User: The target is the C-terminal cupin domain of a bacterial type II phosphomannose isomerase.

Target sequence: MSSSHEDRPWGSFDVLVDASHTKVKRLTVNPGQRLSLQSHKLRDEHWVVVAGTAEVTLDDETLVLSYGQHVYVRRGAKHRIACKGDSQLEIIEVQTGDGFPEEDIVRYSDDYHRAG

Starting antibody Fv, numbered sequentially along each chain: VH: EVQLQESGPSLVKPSQTLSLTCSVTGDSVSKQQWSWIRKFPGNKLEYMGYINPNGKTFYHPSLKSRISITRDTSKNQHYLQLSSVTTEDTATYYCANSALSYWGEGTLVTVSA VL: DIVLTQSPATLSVTPGDSVSLSCRASQSVEEFLHWYQQKSHESPRLLIKYTSDSMSGIPSRFSGSGSGTDFTLSINSVETEDFGMYFCQQSSDLHLTFGGGTKLEIK

The predicted pose of the binder on its target:
Amino acid sequence: MSSSHEDRPWGSFDVLVDASHTKVKRLTVNPGQRLSLQSHKLRDEHWVVVAGTAEVTLDDETLVLSYGQHVYVRRGAKHRIACKGDSQLEIIEVQTGDGFPEEDIVRYSDDYHRAG
Amino acid sequence: EVQLQESGPSLVKPSQTLSLTCSVTGDSVSKQQWSWIRKFPGNKLEYMGYINPNGKTFYHPSLKSRISITRDTSKNQHYLQLSSVTTEDTATYYCANSALSYWGEGTLVTVSA
Amino acid sequence: DIVLTQSPATLSVTPGDSVSLSCRASQSVEEFLHWYQQKSHESPRLLIKYTSDSMSGIPSRFSGSGSGTDFTLSINSVETEDFGMYFCQQSSDLHLTFGGGTKLEIK
């Protein structure tokens, strides 16, 4: 199976499982970096911290997750992952739901709309 | 507390290879992404590339044929090599962490005949 | 590459003045815009990350705003230690770029 790895300014991700019923990614986030605030209508996401510390935005709440802790991101919730502390953050992300198309991503900004 | 310090020759002749060292204290070179940036005369900053914890590199396309970033875990150092230099490579060279929040002091390298 | 255009190129002020520095991106960078200060003979210092998040230890007189393509660094009541160069930098893609800088100098 070919490795599916993508670099991003905040770090990288690897697609570990890509099946009709689930998608599994490993996210690696560098210290001081964060992803865009997003939501998805078709899928839920389950995040498990397997290295480092995460600061998670989930709707109006902020959570800090350490090794072994997890969070459930329901469809439609606004969410963002940030690396807290001085070590790389690694998260295993399991996607479940009605589908995983890139067009389902809604990204939030005051001046523009990047939603699929 | 992370500290970064660049070292290497301040004068390099055209067509030679520029070689710089970044010494890291307060963190392990193998656990973080480390970057090189240069500042040309006239205050133009250019991001050059990085090395990841797994040893994978990324290079700005304009430099790809000439640049190499490597590391030595036992010395806690990472290195920049830039081959076939010209006077246009005269700049102050900096190493930094991935977020560009910790920078070395910078080292001026002049390329002159 | 994403081009960042800073204006004005030079801003001459008296300590106590309040100022705004502009950074315009050639395409949207969302919130992934950061501000640096560089004084003579010093390395760049990160002031503001992600448009408006102040770094630890940065005086409250510095603030950032904007989104997409238009960004502003504001300095309320400039102090003598604030004179120097200011750069914006984007991290929206892997080809990180910097603006050309604004020089803040004493009038």
């Amino acid at each position: 199976m070919s490795s599916s790895h993508e670099d991003r300014p905040w770090g990288s991700f690897d697609v570990l499982v890509d099946a009709s019923h689930t998608k599994v990614k490993r996210l690696t986030v560098n210290p001081g970096q964060r992803l865009s605030l997003q939501s998805h209508k078709l899928r839920d996401e389950h995040w498990v911290v397997v290295a480092g510390t995460a600061e998670v935005t989930l709707d109006d709440e902020t959570l800090v997750l350490s090794y072994g802790q997890h969070v459930y991101v329901r469809r439609g919730a606004k969410h963002r992952i940030a690396c807290k502390g001085d070590s790389q953050l690694e998260i295993i992300e399991v996607q479940t739901g009605d589908g995983f198309p890139e067009e389902d991503i809604v990204r939030y900004s005051d001046d523009y709309h990047r939603a699929g | 507390e992370v500290q970064l310090q660049e070292s290497g020759p301040s004068l390099v002749k055209p067509s030679q290879t520029l070689s710089l060292t970044c010494s890291v204290t307060g963190d392990s070179v193998s656990k973080q992404q480390w970057s090189w940036i240069r500042k040309f005369p006239g205050n133009k900053l250019e991001y050059m590339g990085y090395i990841n914890p797994n040893g994978k590199t990324f290079y700005h396309p304009s430099l790809k044929s000439r640049i190499s970033i490597t590391r030595d875990t036992s010395k806690n150092q990472h290195y920049l090599q830039l081959s076939s230099v010209t006077t246009e490579d005269t700049a102050t060279y900096y190493c930094a962490n991935s977020a560009l929040s910790y920078w070395g002091e910078g080292t001026l390298v002049t390329v002159s005949a | 590459d994403i081009v960042l255009t800073q204006s004005p190129a030079t801003l001459s002020v008296t300590p106590g003045d309040s100022v705004s520095l502009s950074c315009r991106a050639s395409q949207s960078v969302e919130e992934f815009l950061h501000w640096y200060q560089q004084k003579s003979h010093e390395s760049p210092r990160l002031l503001i990350k992600y448009t408006s998040d102040s770094m630890s230890g940065i005086p409250s007189r510095f603030s950032g705003s904007g989104s997409g393509t238009d960004f502003t660094l504001s300095i309320n009541s400039v102090e003598t230690e604030d004179f120097g160069m200011y750069f914006c930098q984007q991290s929206s893609d892997l080809h990180l770029t910097f603006g050309g800088g604004t020089k803040l100098e004493i009038k």

Advisor: None of these binders has been made or assayed, so every structure and outcome here is a prediction.

User: What happens with light-chain Ser91 to Asn and Asp93 to Lys?

Advisor: Predicted affinity is much lower. Both CDR-L3 positions only graze target Pro9 before and after, with Asn91 also brushing target Gln33. Heavy-chain Gln32 loses its hydrogen bond to the target's Asp86 backbone, but these small changes hardly explain the drop.

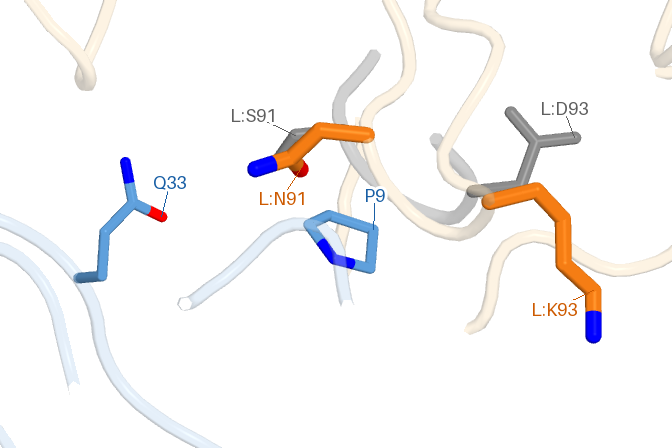
Light-chain Ser91 to Asn and Asp93 to Lys near target Pro9 and Gln33, with old side chains gray, new ones orange and target residues blue. These views use one predicted model apiece and draw its polar contacts as dashes; the text goes by what most predictions agree on, which may be fewer bonds.

User: And heavy-chain Asp27 to Gly with light-chain Tyr50 to Met?

Advisor: This is a far poorer predicted binder, with no reliable placement on the target. Asp27 only skims target Asp86, whereas Tyr50, in CDR-L2, hydrogen-bonds to target Gln33 and the Gly32 and Arg34 backbones while resting against Arg34. Methionine lacks both ring and hydroxyl, making it the likelier cause.

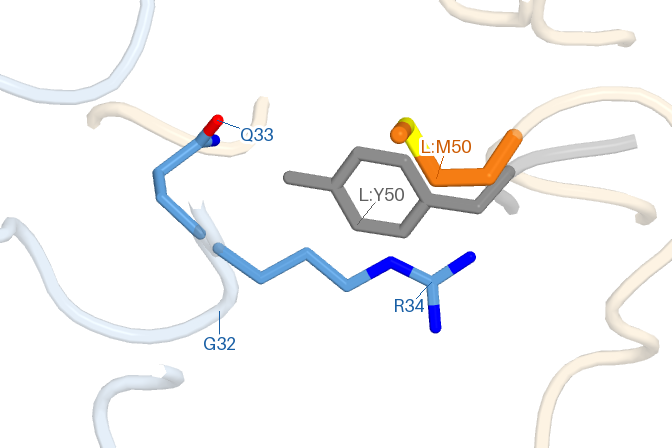
Light-chain Tyr50 to Met beside target Gly32, Gln33 and Arg34.

User: What about light-chain Tyr50 to Phe and Leu94 to Phe?

Advisor: Predicted affinity is far lower, and the binding mode is uncertain. Phe50 has no hydroxyl for hydrogen bonding, and a bulky ring may not fit where Leu94 lies against target Asp7, Arg8 and Pro9.

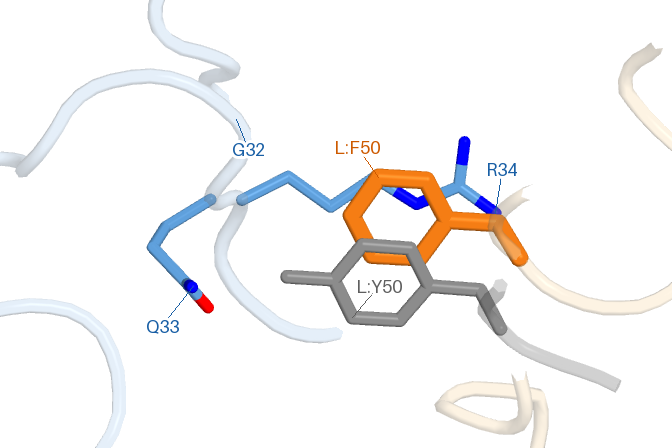
Light-chain Tyr50 to Phe with target Gly32, Gln33 and Arg34.

User: Heavy-chain Tyr50 to Ile, plus light-chain Glu30 to Gln?

Advisor: The mutant is a much poorer predicted binder and has no dependable pose. Heavy-chain Tyr50 only grazes target Asp7. Glu30 hydrogen-bonds to target Ser36 and forms a salt bridge with Arg114, which neutral glutamine cannot reproduce. Either mutation could be responsible.

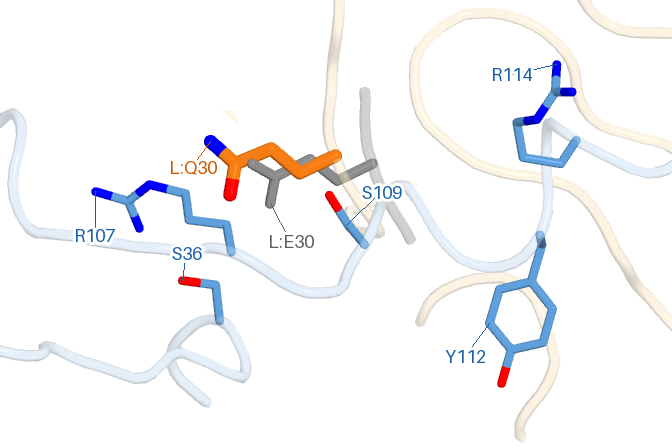
Light-chain Glu30 to Gln near target Ser36 and Arg114.

User: How do light-chain Tyr50 to Asn and Leu94 to Glu fare?

Advisor: Predicted affinity is much lower, again without a trustworthy pose. Asparagine is probably too short to replace the ring against target Arg34, and glutamate would put a negative charge beside target Asp7.

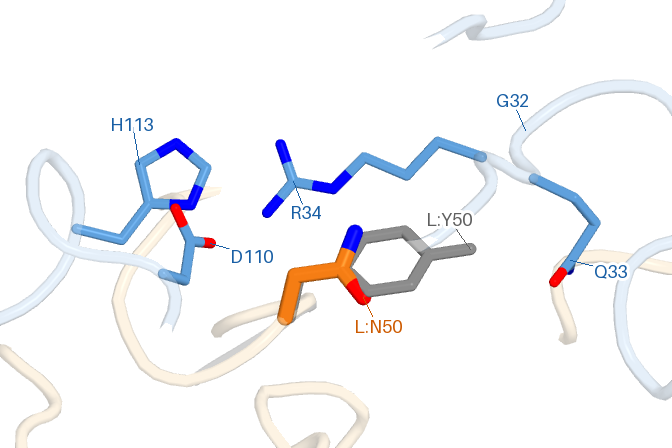
Light-chain Tyr50 to Asn beside target Gly32, Gln33 and Arg34.

User: Suppose light-chain Tyr50 to Phe comes with Asp53 to Ile.

Advisor: That gives a poorer predicted binder. Phe50 lies against target Gln33 and Arg34 without tyrosine's hydrogen bonds, and Ile53 gives up the salt bridge to Arg34. A pose survives here, suggesting that Phe94 contributed to the earlier loss of one.

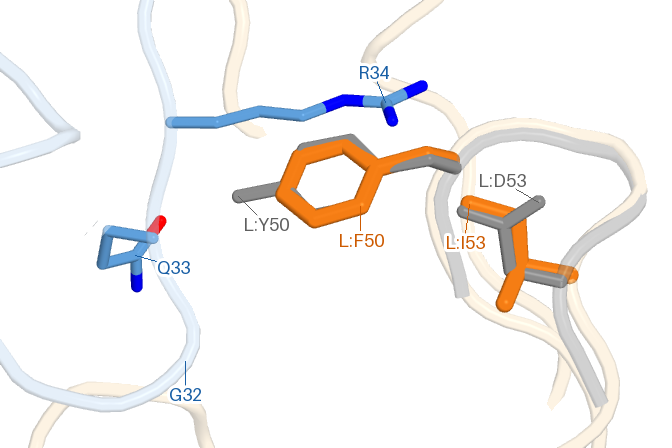
Light-chain Tyr50 to Phe and Asp53 to Ile around target Gln33 and Arg34.

User: What about heavy-chain Asn54 to Lys with light-chain Asp53 to Glu?

Advisor: Predicted affinity is higher, and this becomes the incumbent. Glu53 keeps the salt bridge to target Arg34, its extra length perhaps suiting a shifted pose. In CDR-H2, Asn54 has no stable contact, while Lys54 approaches the like-charged target Arg26. Heavy-chain Gln32 also comes away from target Pro31, so the contacts don't readily explain the gain.

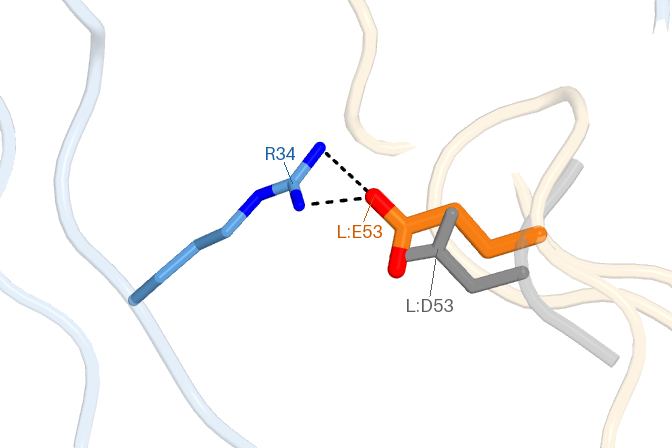
Light-chain Asp53 to Glu with target Arg34.

User: On that background, heavy-chain Lys56 to Arg and Ala99 to Leu?

Advisor: The result is a better predicted binder, and both mutations carry forward. Arg56 settles against target His5, which lysine only brushes. In CDR-H3, Leu99 covers target Gly32 and Gln33, which alanine scarcely reaches. Heavy-chain Tyr50 gains a hydrogen bond to target Asp7, and light-chain Lys49 replaces light-chain Tyr50 in bonding to the Gly32 backbone. Fuller packing plausibly helps.

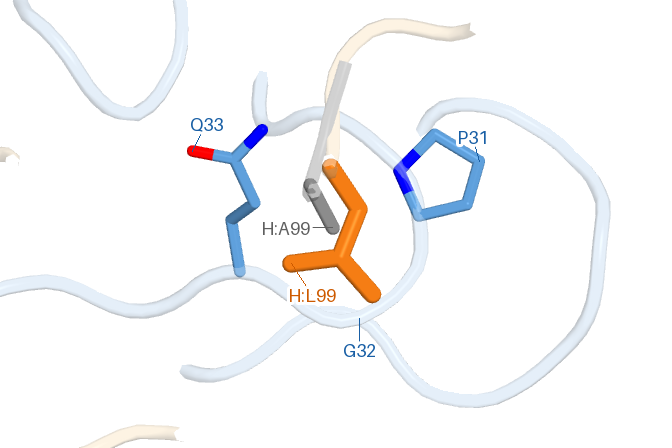
Heavy-chain Ala99 to Leu by target Pro31, Gly32 and Gln33.

User: Then heavy-chain Arg56 to Asn and Leu99 to Ser?

Advisor: Predicted affinity is lower than the incumbent's. Asn56 loses target His5, and Ser99 only skims Pro31 and Gln33. Light-chain Tyr50 recovers hydrogen bonds to target Gly32 and Gln33, but these apparently cannot replace the packing of larger side chains.

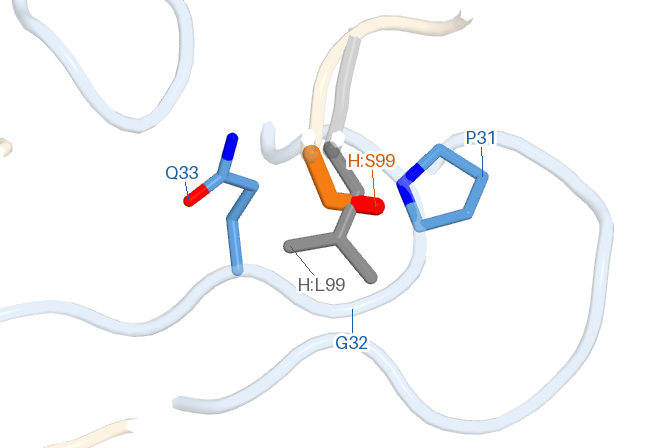
Heavy-chain Leu99 to Ser by target Pro31, Gly32 and Gln33.

User: Heavy-chain Tyr50 to Thr with light-chain Glu53 to Tyr?

Advisor: This mutant is a far poorer predicted binder. Neither new residue holds a steady contact, so the hydrogen bond to target Asp7 from position 50 and the salt bridge from 53 to Arg34 disappear. Heavy-chain Gln33 also lets go of target Asn30. New hydrogen bonds elsewhere don't seem to compensate.

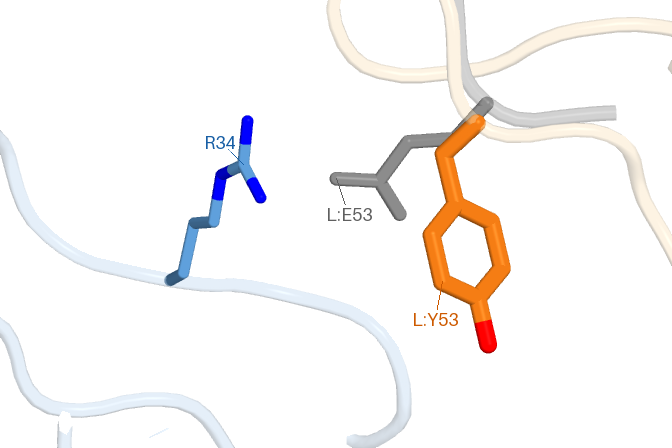
Light-chain Glu53 to Tyr near target Arg34.

User: And heavy-chain Gln33 to Thr with light-chain Glu30 to Leu?

Advisor: Predicted affinity is lower. Thr33 keeps the hydrogen bond to target Asn30 but loses the packing. Leu30 merely grazes target Ser36 and Ser109, where glutamate bonds to the first and rests on the second. A hydrocarbon side chain probably suits those hydroxyls poorly.

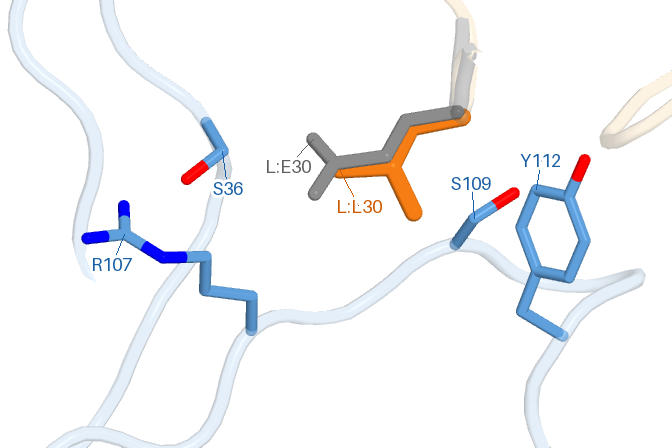
Light-chain Glu30 to Leu near target Ser36 and Ser109.

User: What do heavy-chain Tyr50 to Phe and light-chain Ser91 to Glu do?

Advisor: They make a better predicted binder, the new incumbent. Phe50 trades the hydrogen bond to target Asp7 for packing against it. Glu91 reaches target Gln33 with a hydrogen bond, where serine only brushes Pro9. Heavy-chain Ser98 now bonds to target Asn30 and Gln33, replacing its backbone bond to Gln33. This richer polar network may explain the gain, though neither mutation appears alone.

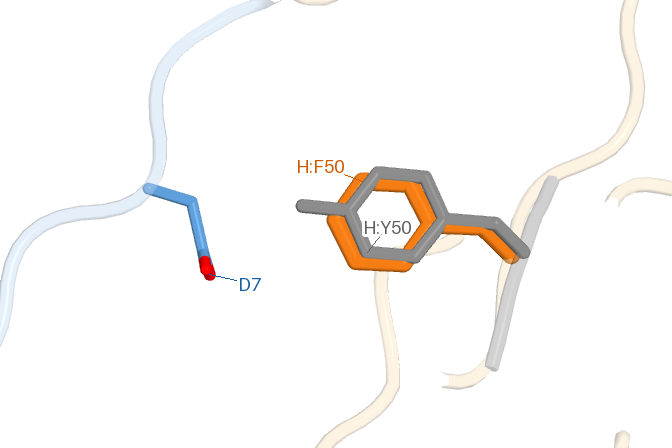
Heavy-chain Tyr50 to Phe against target Asp7.

User: How about light-chain Tyr50 to Glu and Glu91 to Tyr?

Advisor: Predicted affinity is much lower. Glu50 gains a salt bridge to target Arg34 but loses the bond to its backbone and the packing on Gln33. Tyr91 leans on target Gln33 without bonding, and heavy-chain Ser98 loses its hydrogen bonds. The added charge pair apparently cannot offset that disruption.

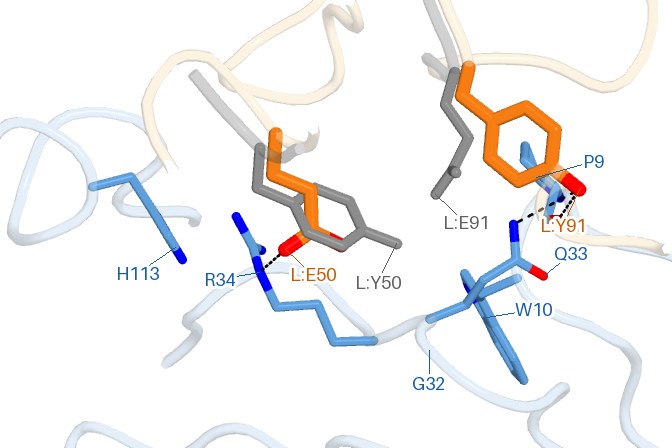
Light-chain Tyr50 to Glu and Glu91 to Tyr around target Gln33 and Arg34.

User: Heavy-chain Leu99 to Val with light-chain Phe32 to Tyr?

Advisor: It is a poorer predicted binder. The shorter Val99 keeps target Gln33 but loses Gly32. In CDR-L1, Tyr32 adds a hydrogen bond to the target's Ser36 backbone but no longer packs against Leu35. Both give up packing, which may account for the decline.

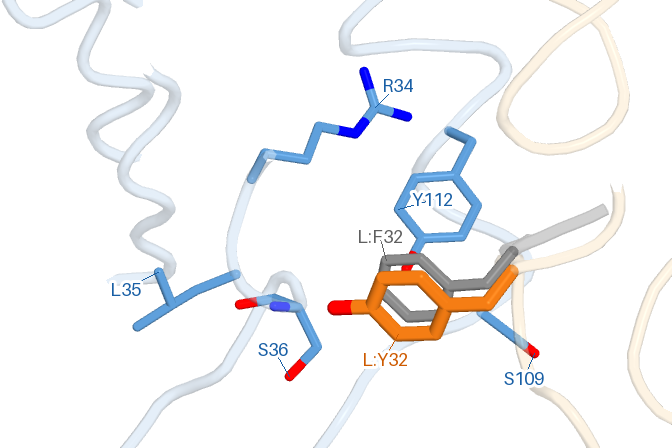
Light-chain Phe32 to Tyr near target Leu35 and Ser36.

User: What if light-chain Phe32 to Tyr is paired with light-chain Glu31 to Tyr?

Advisor: Predicted affinity is lower here too. Tyr32 makes the same trade, while Tyr31 exchanges salt bridges with target Arg34 and Arg80 for hydrogen bonds to Arg80 and the Leu35 and Leu37 backbones. Neutral bonds seem a weak substitute for an acid between arginines, although Tyr32 may share the blame.

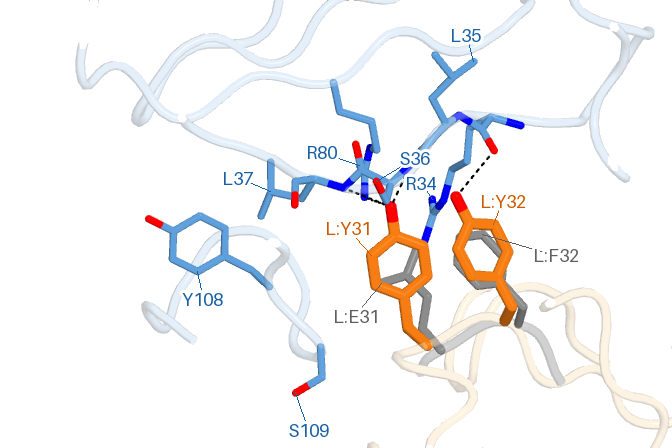
Light-chain Glu31 to Tyr and Phe32 to Tyr among target Arg34, Leu35, Ser36 and Arg80.

User: And heavy-chain Asn52 to Ala with light-chain Leu94 to Glu?

Advisor: The pair makes a poorer predicted binder. Position 52 has little contact either way, but Glu94 only skims target Arg8 and Pro9, losing leucine's snug fit there and at Asp7. Despite new contacts elsewhere, heavy-chain Pro53 leaves target Gln88, and heavy-chain Lys54 loses a salt bridge that the incumbent makes with target Asp14.

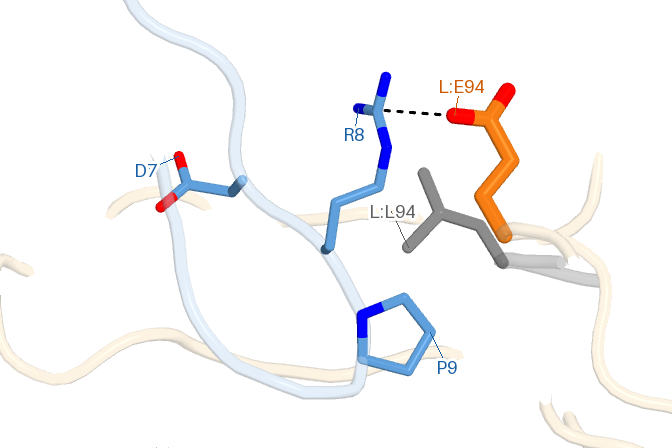
Light-chain Leu94 to Glu beside target Asp7, Arg8 and Pro9.

User: What about light-chain Tyr50 to His and Glu53 to Thr?

Advisor: Predicted affinity is lower. His50 still lies against target Gln33 and Arg34 but misses the Arg34 backbone bond, and Thr53 loses the salt bridge. Heavy-chain Ser98 and Leu99 also loosen their hold on target Gln33, so a ring alone seems insufficient.

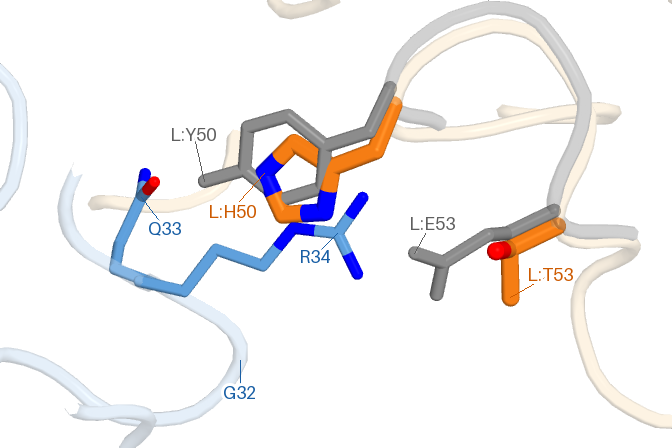
Light-chain Tyr50 to His and Glu53 to Thr near target Gln33 and Arg34.

User: Which design is best overall?

Advisor: The incumbent, a far better predicted binder than the start, with a confidently modelled interface. It carries heavy-chain Tyr50 to Phe, Asn54 to Lys, Lys56 to Arg and Ala99 to Leu, plus light-chain Asp53 to Glu and Ser91 to Glu.

Final sequence: VH: EVQLQESGPSLVKPSQTLSLTCSVTGDSVSKQQWSWIRKFPGNKLEYMGFINPKGRTFYHPSLKSRISITRDTSKNQHYLQLSSVTTEDTATYYCANSLLSYWGEGTLVTVSA VL: DIVLTQSPATLSVTPGDSVSLSCRASQSVEEFLHWYQQKSHESPRLLIKYTSESMSGIPSRFSGSGSGTDFTLSINSVETEDFGMYFCQQESDLHLTFGGGTKLEIK

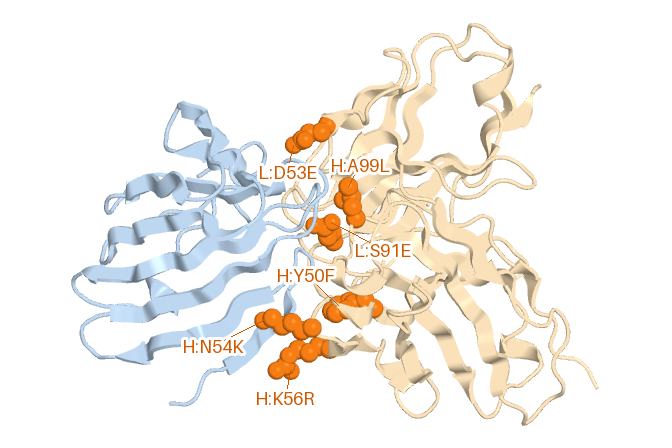
The final complex, with the target pale blue, the binder pale orange and side chains that differ from the start as orange spheres.

User: What does this target want from a binder?

Advisor: The predictions favor a close grip on the target loop from Asn30 to Ser36. That means acids at light-chain 31 and 53 for target Arg34, with the former also reaching Arg80, and glutamates at light-chain 30 and 91 for Ser36 and Gln33. Light-chain Tyr50 supplies a ring and hydrogen bonding, heavy-chain Gln33 and Ser98 hold target Asn30, and heavy-chain Leu99 and light-chain Phe32 provide packing.

Around target His5 to Pro9, they favor leucine at light-chain 94, an aromatic ring at heavy-chain 50 and arginine at heavy-chain 56, with heavy-chain Lys54 reaching target Asp14.

They disfavor replacing light-chain Tyr50, neutralizing those acids, shrinking the packing residues or trading close fit for extra hydrogen bonds. Because every mutant carries two mutations, each single-position preference remains an inference.